The target is an HTH LuxR-type domain-containing protein from Bacteroides, and the sequence used here may be just one domain of it. The binding site is a largely helical surface rich in leucine, with polar and charged residues alongside.

Target sequence: MDTYNENWCSCLLFRNKQLTKELKRFEDVSALSVSSSQMLALSQLLKLHLAPAYGVIRSEYEWQNLFAVIDLLYGGNWLPADLKSTHLSMQELKLCYLVRAHLTNKTIALLFNITPRSVLKSKQRIKAKLSLSGTDSFDEYIQQH

The binder is a 72-residue minibinder with three helices, starting from this sequence: SESMEEVWKIFVRFANKVGIPIEEDDEDLKDEKKEFLSRIRKIVDENDDEGAEEEIASLNLLILKIIKKKKQ

The two are predicted to dock like this:
């Protein structure tokens, strides 16, 4: 009998409905000049401001999307070429972006599962790589330009 | 609270950067701002990751609704 065909048709119809829903959702986002990755990254940034925790950002892909949203919000020309030329580690680059987003030392420490003192020491190491003097404010440098 | 207003300001900044002009005190968005802050409070109060993921998804839908409303 055609039970196989009916089950197969039902599975394809269900998948077609899911694909149609996904295409419509993507269409709505595209018409608004906002991508789904931007929306996710924005929501993650808002969560970091309100309820930071270790592991909130779970992959390098999510970090890259977060960087892009931070660049959108605060300007991306401030440091990209200079940071790349100073050979910052990925962890150091993440710290710079979190400071650019106005996140506190306490928040950064929670996110990286380290102490606030370790955050300060990391800022000092990056500050030296940027050739800033001991009296220059790292946070002001990152946040203003 | 003050942190909730900062979160709203970040959203307003995002909207403007993607070409959707919104003001922080936009009269058209009073109800949507209330809903936005309510969902943010739920995210803060949620203890398990699965519940927090659901609240983030709900927040994303509300953000799209706001942007669509203001784009006309």
């Amino acid at each position: 009998m055609d039970t196989y065909n009916e089950n197969w048709c039902s599975c394809l119809l269900f998948r077609n409905k899911q694909l149609t829903k996904e295409l419509k959702r993507f269409e709505d986002v595209s018409a608004l000049s906002v991508s789904s990755s931007q929306m996710l990254a924005l929501s993650q940034l808002l969560k970091l401001h309100l309820a930071p925790a270790y592991g909130v950002i779970r992959s390098e892909y999510e970090w890259q999307n977060l960087f892009a949203v931070i660049d959108l919000l605060y300007g991306g020309n401030w440091l990209p070429a200079d940071l790349k030329s100073t050979h910052l580690s990925m962890q150091e680059l993440k710290l710079c972006y979190l400071v650019r987003a106005h996140l506190t030392n306490k928040t950064i420490a929670l996110l990286f599962n380290i102490t606030p003192r370790s955050v300060l020491k990391s800022k000092q190491r990056i500050k030296a790589k940027l050739s800033l003097s001991g009296t220059d404010s790292f946070d002001e440098y990152i946040q203003q330009h | 609270s003050e942190s909730m207003e900062e979160v709203w300001k970040i959203f307003v900044r995002f909207a403007n950067k993607v070409g959707i002009p919104i003001e922080e005190d936009d009269e058209d968005l009073k109800d949507e701002k209330k809903e936005f802050l309510s969902r943010i409070r739920k995210i803060v109060d949620e203890n398990d990751d699965e519940g927090a993921e659901e609240e983030i998804a709900s927040l994303n839908l509300l953000i799209l609704k706001i942007i669509k409303k203001k784009k006309q």

All structures here are computed, and the effect of each mutation is inferred from the modelled interface rather than measured.

In the starting model, binder helix 1 runs along target V34, L42, L46, L50, L72 and L73. Helix 2 also meets target L46 and L50, while helix 3 reaches target L32, M39, S43 and R58. Each step mutates the parent sequence, meaning the best design so far, and is judged against it. Mutations always refer to the binder.

Step 1. How do V18L and L64F affect this binder compared with the parent sequence?

Prediction: The variant probably matches the parent, which is kept. On binder helix 1, residue 18 trades target V34 for L72. On helix 3, residue 64 leaves target M39 and lays its new ring against F26, V29 and L32, while binder K71 loses its hydrogen bond to the backbone of target A31. The larger side chains seem to exchange one hydrophobic contact for another without net gain.

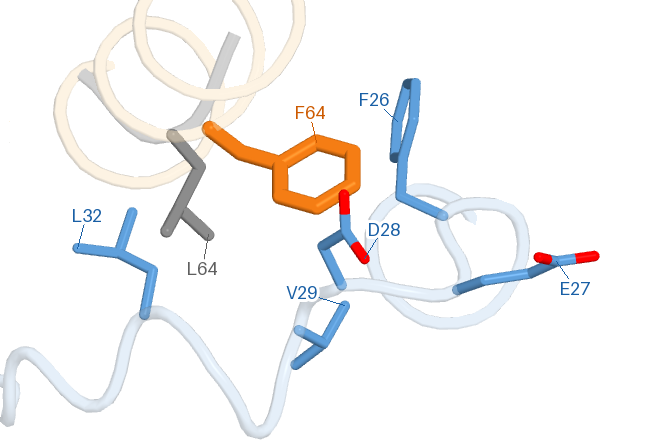
L64F near target F26, V29 and L32, with the old binder laid onto the new pose, the old side chain in gray, the new one in orange and target residues in blue. Dashes in these pictures mark polar contacts in a single prediction; the discussion ignores those that don't recur across predictions.

Step 2. What do I10F and F14I do to complex formation with the target?

Prediction: Complex formation is expected to be strongly disfavoured, and both mutations are dropped. In the parent's helix 1, I10 rests against target L46 and H49, and F14 sits among target V34, Q38, L42, L72 and L73. The variant cannot be placed reliably. Swapping the residues preserves overall hydrophobicity, so shape probably matters, although neither mutation can be blamed alone.

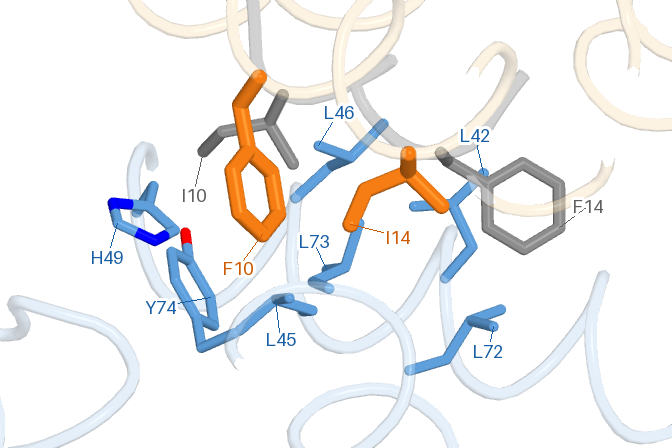
I10F and F14I laid onto the parent's pose, with target L42, L46, H49, L72 and L73.

Step 3. Is E55Q favourable or unfavourable for binding?

Prediction: Neither; it looks neutral in the model and is not adopted. On binder helix 3, neither glutamate nor glutamine at position 55 keeps a steady contact with the target, so removing the charge has little to disturb in this pose. Binder I56 picks up a contact with target S43, to no evident benefit.

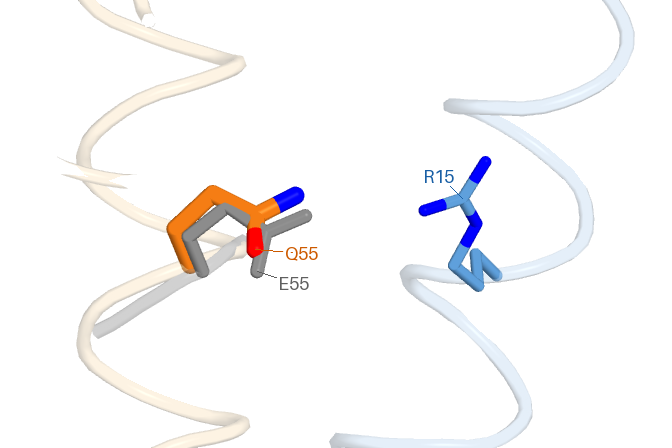
E55Q and target R15, with the old binder laid onto the new pose.

Step 4. Would the F14K variant bind the target less well than the parent sequence?

Prediction: Yes, it is expected to bind far less well, so F14 stays. The binder's phenylalanine occupies the mostly nonpolar patch around target L42, L72 and L73, and with lysine no dependable binding arrangement emerges. This single mutation shows that the position matters in its own right. A likely reason is that lysine gives up the ring's broad packing surface and brings a charge that is costly to bury.

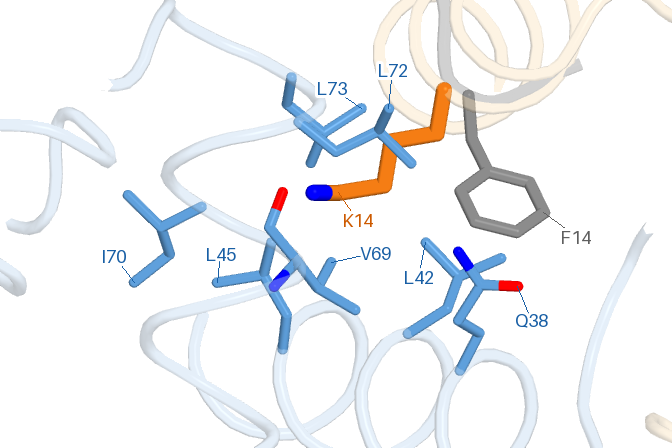
F14K laid onto the parent's pose, with target Q38, L42, L72 and L73.

Step 5. How does the binder with R13F compare with the parent sequence?

Prediction: It probably underperforms the parent by a wide margin and is set aside. R13, on binder helix 1, lies against target L73 and Y74 and donates a hydrogen bond to the L73 backbone. Phenylalanine cannot make that bond and contacts target H102 instead. Binder K17 also loses target L73, and binder K71 loses its bond to target A31. The loosened hold around target L73 may account for the decline.

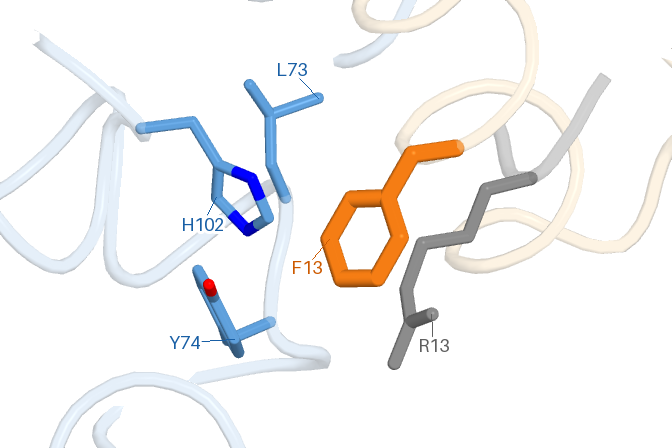
R13F with target L73, Y74 and H102.

Step 6. What happens to complex formation with F14E and L59Y?

Prediction: It is computed to be strongly disfavoured, and the parent stands. Binder F14 is well embedded in the parent's interface, whereas L59 on helix 3 only grazes target S43. The variant has no trustworthy pose. A carboxylate among the target's leucines is a plausible cause, in line with step 4, but the tyrosine's share cannot be separated.

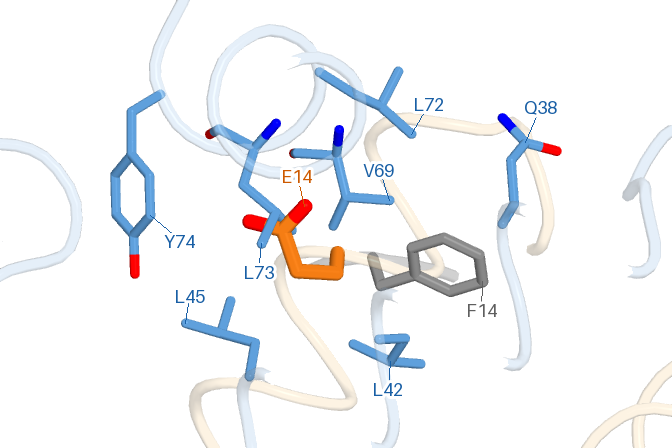
F14E laid onto the parent's pose, with target Q38, L42, L72 and L73.

Step 7. Are F11L and F14L together favourable or unfavourable for binding?

Prediction: Unfavourable in the model, so neither is kept. On binder helix 1, residue 11 loses its faint touch on target L42, and L14 retains only target L73 from the ring's former partners. The binder shifts: its E6 and V7 reach target H49, and its I10 moves from H49 to target L45. Binder V18 and I63 lose target V34 and M39, respectively. Leucine may be too small to replace the ring at position 14, though F11L could also contribute.

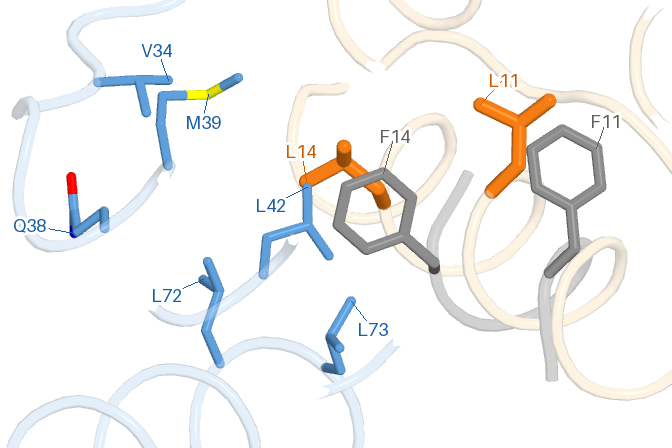
F14L and F11L with target V34, Q38, M39, L42, L72 and L73.

Step 8. Would the R13L variant bind less well than the parent sequence?

Prediction: No, it is expected to bind about as well, and the parent is retained. Binder L13 still touches target L73, but gives up the backbone hydrogen bond and the contact with target Y74. This refines step 5. Since leucine also lacks the bond, phenylalanine's poor showing more likely reflects its shape and its departure from target L73.

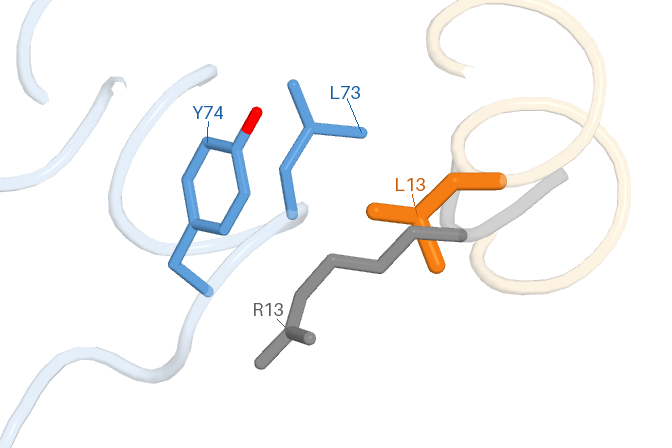
R13L with target L73 and Y74.

Step 9. How do V7D and K71L affect the binder relative to the parent sequence?

Prediction: The variant probably falls far short of the parent and is discarded. In the parent, helix 1 residue V7 nestles against target L46 and L50, while helix 3 residue K71 touches target L32 and bonds to the A31 backbone. The variant's placement is uncertain. Aspartate facing leucines is the likelier culprit, since the K71 bond disappears harmlessly in step 1, but the mutations are not tested apart.

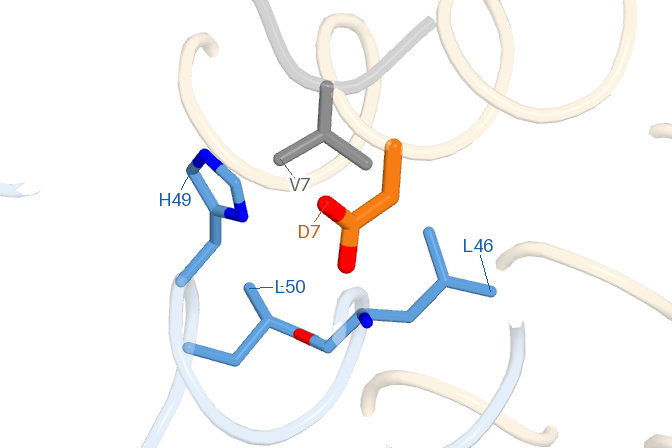
V7D with target L46, H49 and L50.

Step 10. What effect does E53Q have on complex formation?

Prediction: It is expected to leave complex formation about unchanged, and is not carried forward. E53, on binder helix 3, forms a salt bridge with target R58, whereas glutamine finds no lasting partner. The bond from binder K71 to target A31 also goes. The salt bridge appears to add little, as is common for charge pairs that compete with water.

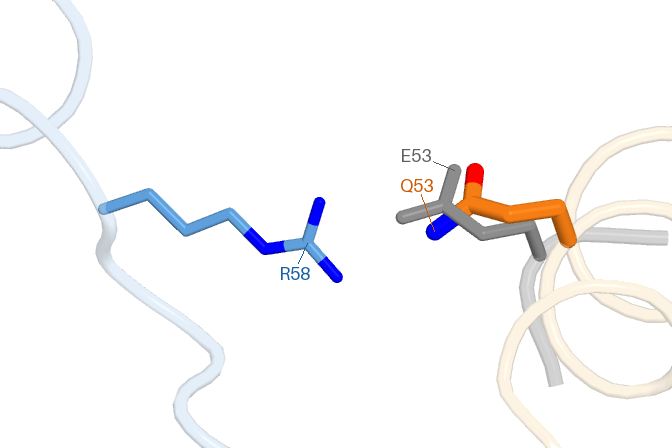
E53Q with target R58.

Step 11. Does M4I count as favourable or unfavourable for binding?

Prediction: Neither; the modelled effect is neutral, and M4 remains. Near the start of binder helix 1, methionine reaches target L50, and the shorter, branched isoleucine does not hold that contact. This piece of packing seems dispensable.

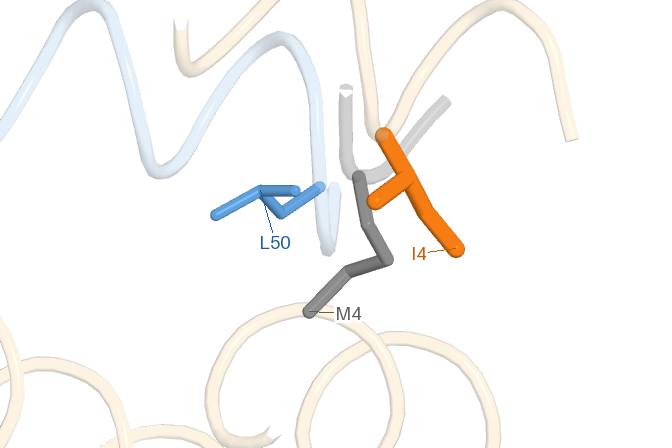
M4I with target L50.

Step 12. Would the D45E variant bind the target less well than the parent sequence?

Prediction: No, its predicted binding is about the same, so the parent carries on. Position 45 on binder helix 2 makes no persistent target contact with either acid, and the mutation lengthens the side chain without altering its charge. Binder K71 again loses its bond to target A31 at no apparent cost.

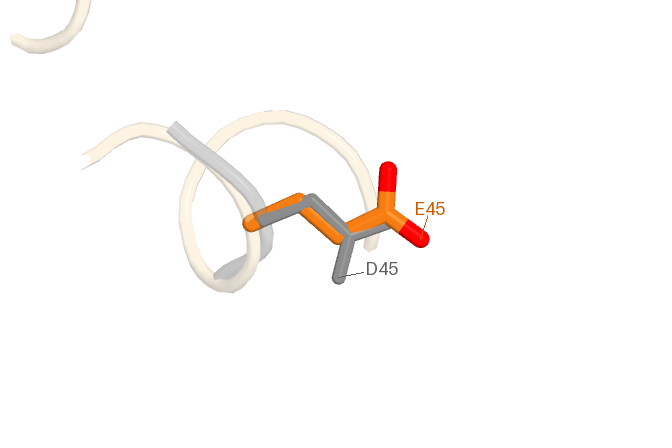
D45E with the old binder laid onto the new pose and no target residue near enough to be drawn.

Step 13. How does the binder with V18L and K71T fare against the parent sequence?

Prediction: It probably matches the parent and does not replace it. As in step 1, binder residue 18 moves from target V34 to L72, and here binder F14 loses V34 as well. Binder T71 keeps the contact with target L32 but lacks lysine's bond to target A31. Both positions appear to allow some variation.

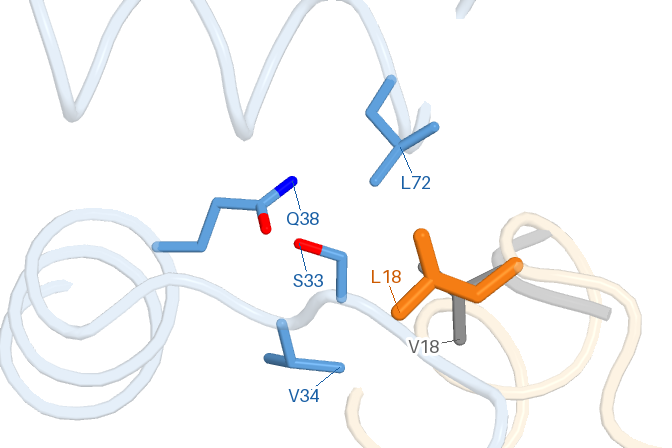
V18L with target S33, V34, Q38 and L72.

Step 14. What do R13W and L64M do to complex formation?

Prediction: The model strongly disfavours it, and both mutations are rejected. In the parent, binder R13 engages target L73 and Y74, and binder L64 leans on target M39. The variant gives no reliable pose from which to read new contacts. Taken with steps 5 and 8, the result suggests that bulky aromatic rings fit poorly at position 13, although L64M may share responsibility.

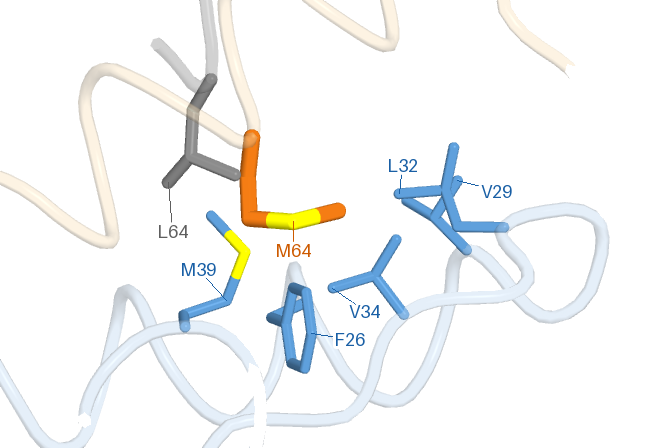
L64M with target F26, V29, L32, V34 and M39.

Step 15. Is I10N favourable or unfavourable for binding?

Prediction: Strongly unfavourable as computed, so I10 is kept. The binder's isoleucine covers target L46 and H49, and with asparagine the binder finds no well-defined position. The two side chains are broadly similar in size, which points to polarity: an amide needs hydrogen-bond partners that a leucine-rich surface is unlikely to supply. Asparagine is also less suited to a helix.

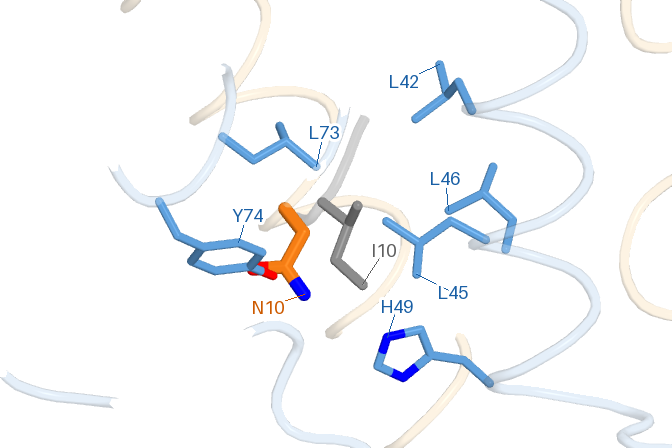
I10N laid onto the parent's pose, with target L42, L45, L46 and H49.

Step 16. Would a variant with S3I and I10S bind less well than the parent sequence?

Prediction: Yes, far less well according to the model, and it is dropped. In the parent's helix 1, S3 merely brushes target L50, while I10 sits on target L46 and H49. No convincing complex emerges for the variant. Losing the nonpolar side chain at position 10 would fit step 15, though the effect of S3I alone is unknown.

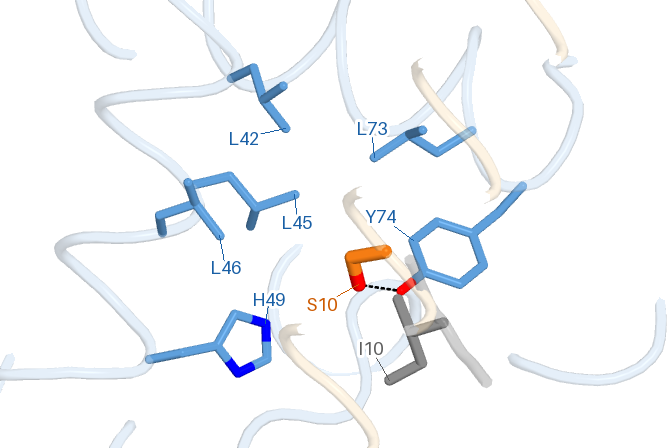
I10S with target L42, L45, L46 and H49.

Step 17. How does E53L affect this binder compared with the parent sequence?

Prediction: The variant probably outperforms the parent, and it becomes the new parent sequence. Binder residue 53 gives up its salt bridge with target R58 and packs against target W8 and L12 as the pose shifts. On binder helix 1, S3 now bonds to the backbone of target H49, E6 touches that same histidine, and I10 gains target L45. On helix 3, N60 loses its bond to target S43, and I63 and L64 leave target M39.

Removing the charge with glutamine is neutral in step 10, so the gain plausibly comes from leucine's nonpolar surface and the repositioning that accompanies it.

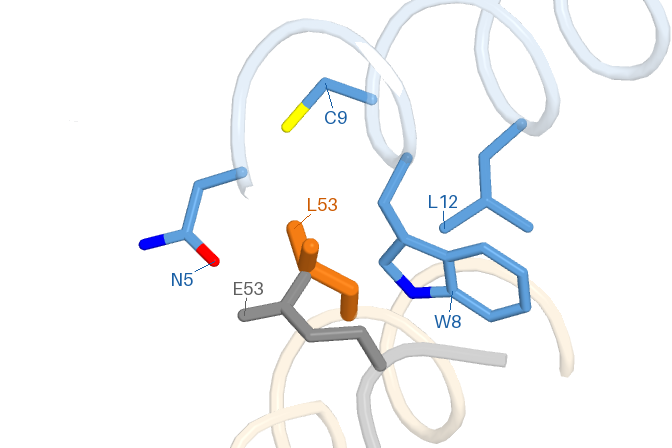
E53L with target N5, W8, C9 and L12, the old binder laid onto the new pose.

Step 18. What is the effect of E55Q and L62K on complex formation?

Prediction: Complex formation is expected to be favoured, and both helix 3 mutations join E53L in the parent sequence. Before the change, binder E55 hydrogen-bonds to target S43. Q55 has no stable target contact, and neither does leucine or lysine at position 62. The pose moves again, with binder D49 gaining packing and a salt bridge with target K47, and binder I40 gaining target L46. Binder M4, F14 and K17 lose target L50, M39 and L73, respectively.

The mutated residues' own contacts do not explain the improvement, which may be indirect. E55Q is neutral in step 3, but on a different parent, so L62K cannot be given the credit alone.

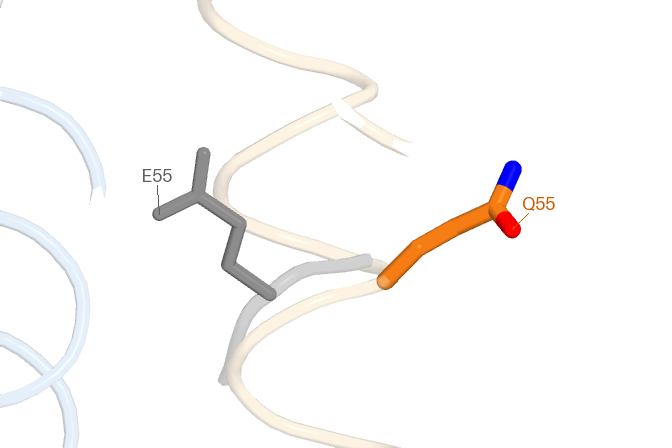
E55Q with the old binder laid onto the new pose and no target residue close enough to be shown.

Step 19. Are M4D and I40A favourable or unfavourable for binding?

Prediction: Neither; the pair is modelled as neutral and is not adopted. Binder residue 4 only skims target L50 before and after. On helix 2, I40 lies against target L46 and L50, whereas alanine scarcely reaches L50. Elsewhere, binder E6 and I20 gain target H102 and L32, respectively, and binder R41 bonds to the backbone of target L50. Binder E50 loses its salt bridge with target R15, and binder E54 leaves target Q18 and L19. These gains and losses may roughly cancel.

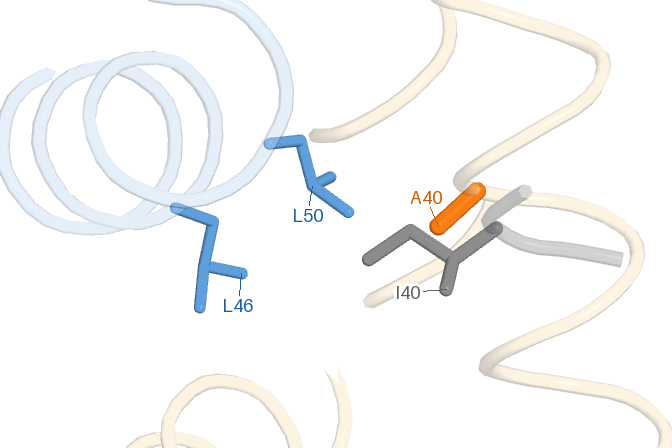
I40A with target L46 and L50.

The best design overall comes from step 18. It carries E53L, E55Q and L62K, has a confidently modelled interface, and is predicted to bind far better than the starting design.

Final sequence: SESMEEVWKIFVRFANKVGIPIEEDDEDLKDEKKEFLSRIRKIVDENDDEGALEQIASLNLKILKIIKKKKQ

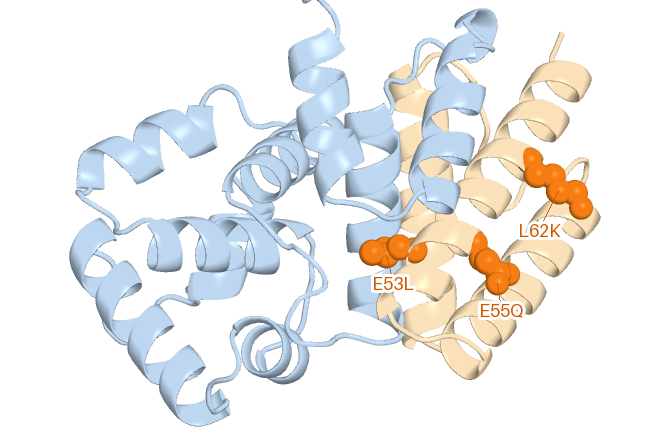
The whole final complex, with the target in pale blue, the binder in pale orange and the side chains changed by E53L, E55Q and L62K as orange spheres.

For this target, the predictions favour a hydrophobic face on binder helix 1, with V7 against target L46 and L50, I10 against target L45, L46 and H49, and F14 among target V34, L42, L72 and L73. Single mutations support a nonpolar side chain at positions 10 and 14, and no variant that replaces the isoleucine or the phenylalanine matches its parent. The case for valine at position 7 rests on a paired mutation. Binder position 13 accepts arginine or leucine, both of which stay against target L73.

On helix 3, the predictions favour leucine at position 53, along with the Q55 and K62 pair. In the final model, binder L53 lies against target S43, Q44 and K47, so its earlier contact with target W8 and L12 should not be taken as a requirement. Nearby, binder D49 pairs with target K47, and binder E50 with target R15 and R58, though neither acid is tested directly. Binder positions 4, 18, 40, 45 and 71 tolerate the substitutions tried.

What the predictions disfavour is charged or polar side chains on the hydrophobic face at binder positions 10 and 14, and probably 7, as well as aromatic rings at position 13. They also suggest that hydrophobicity alone is not enough, since even nonpolar replacements fare poorly when they alter the shape that I10 and F14 present to the target's leucines.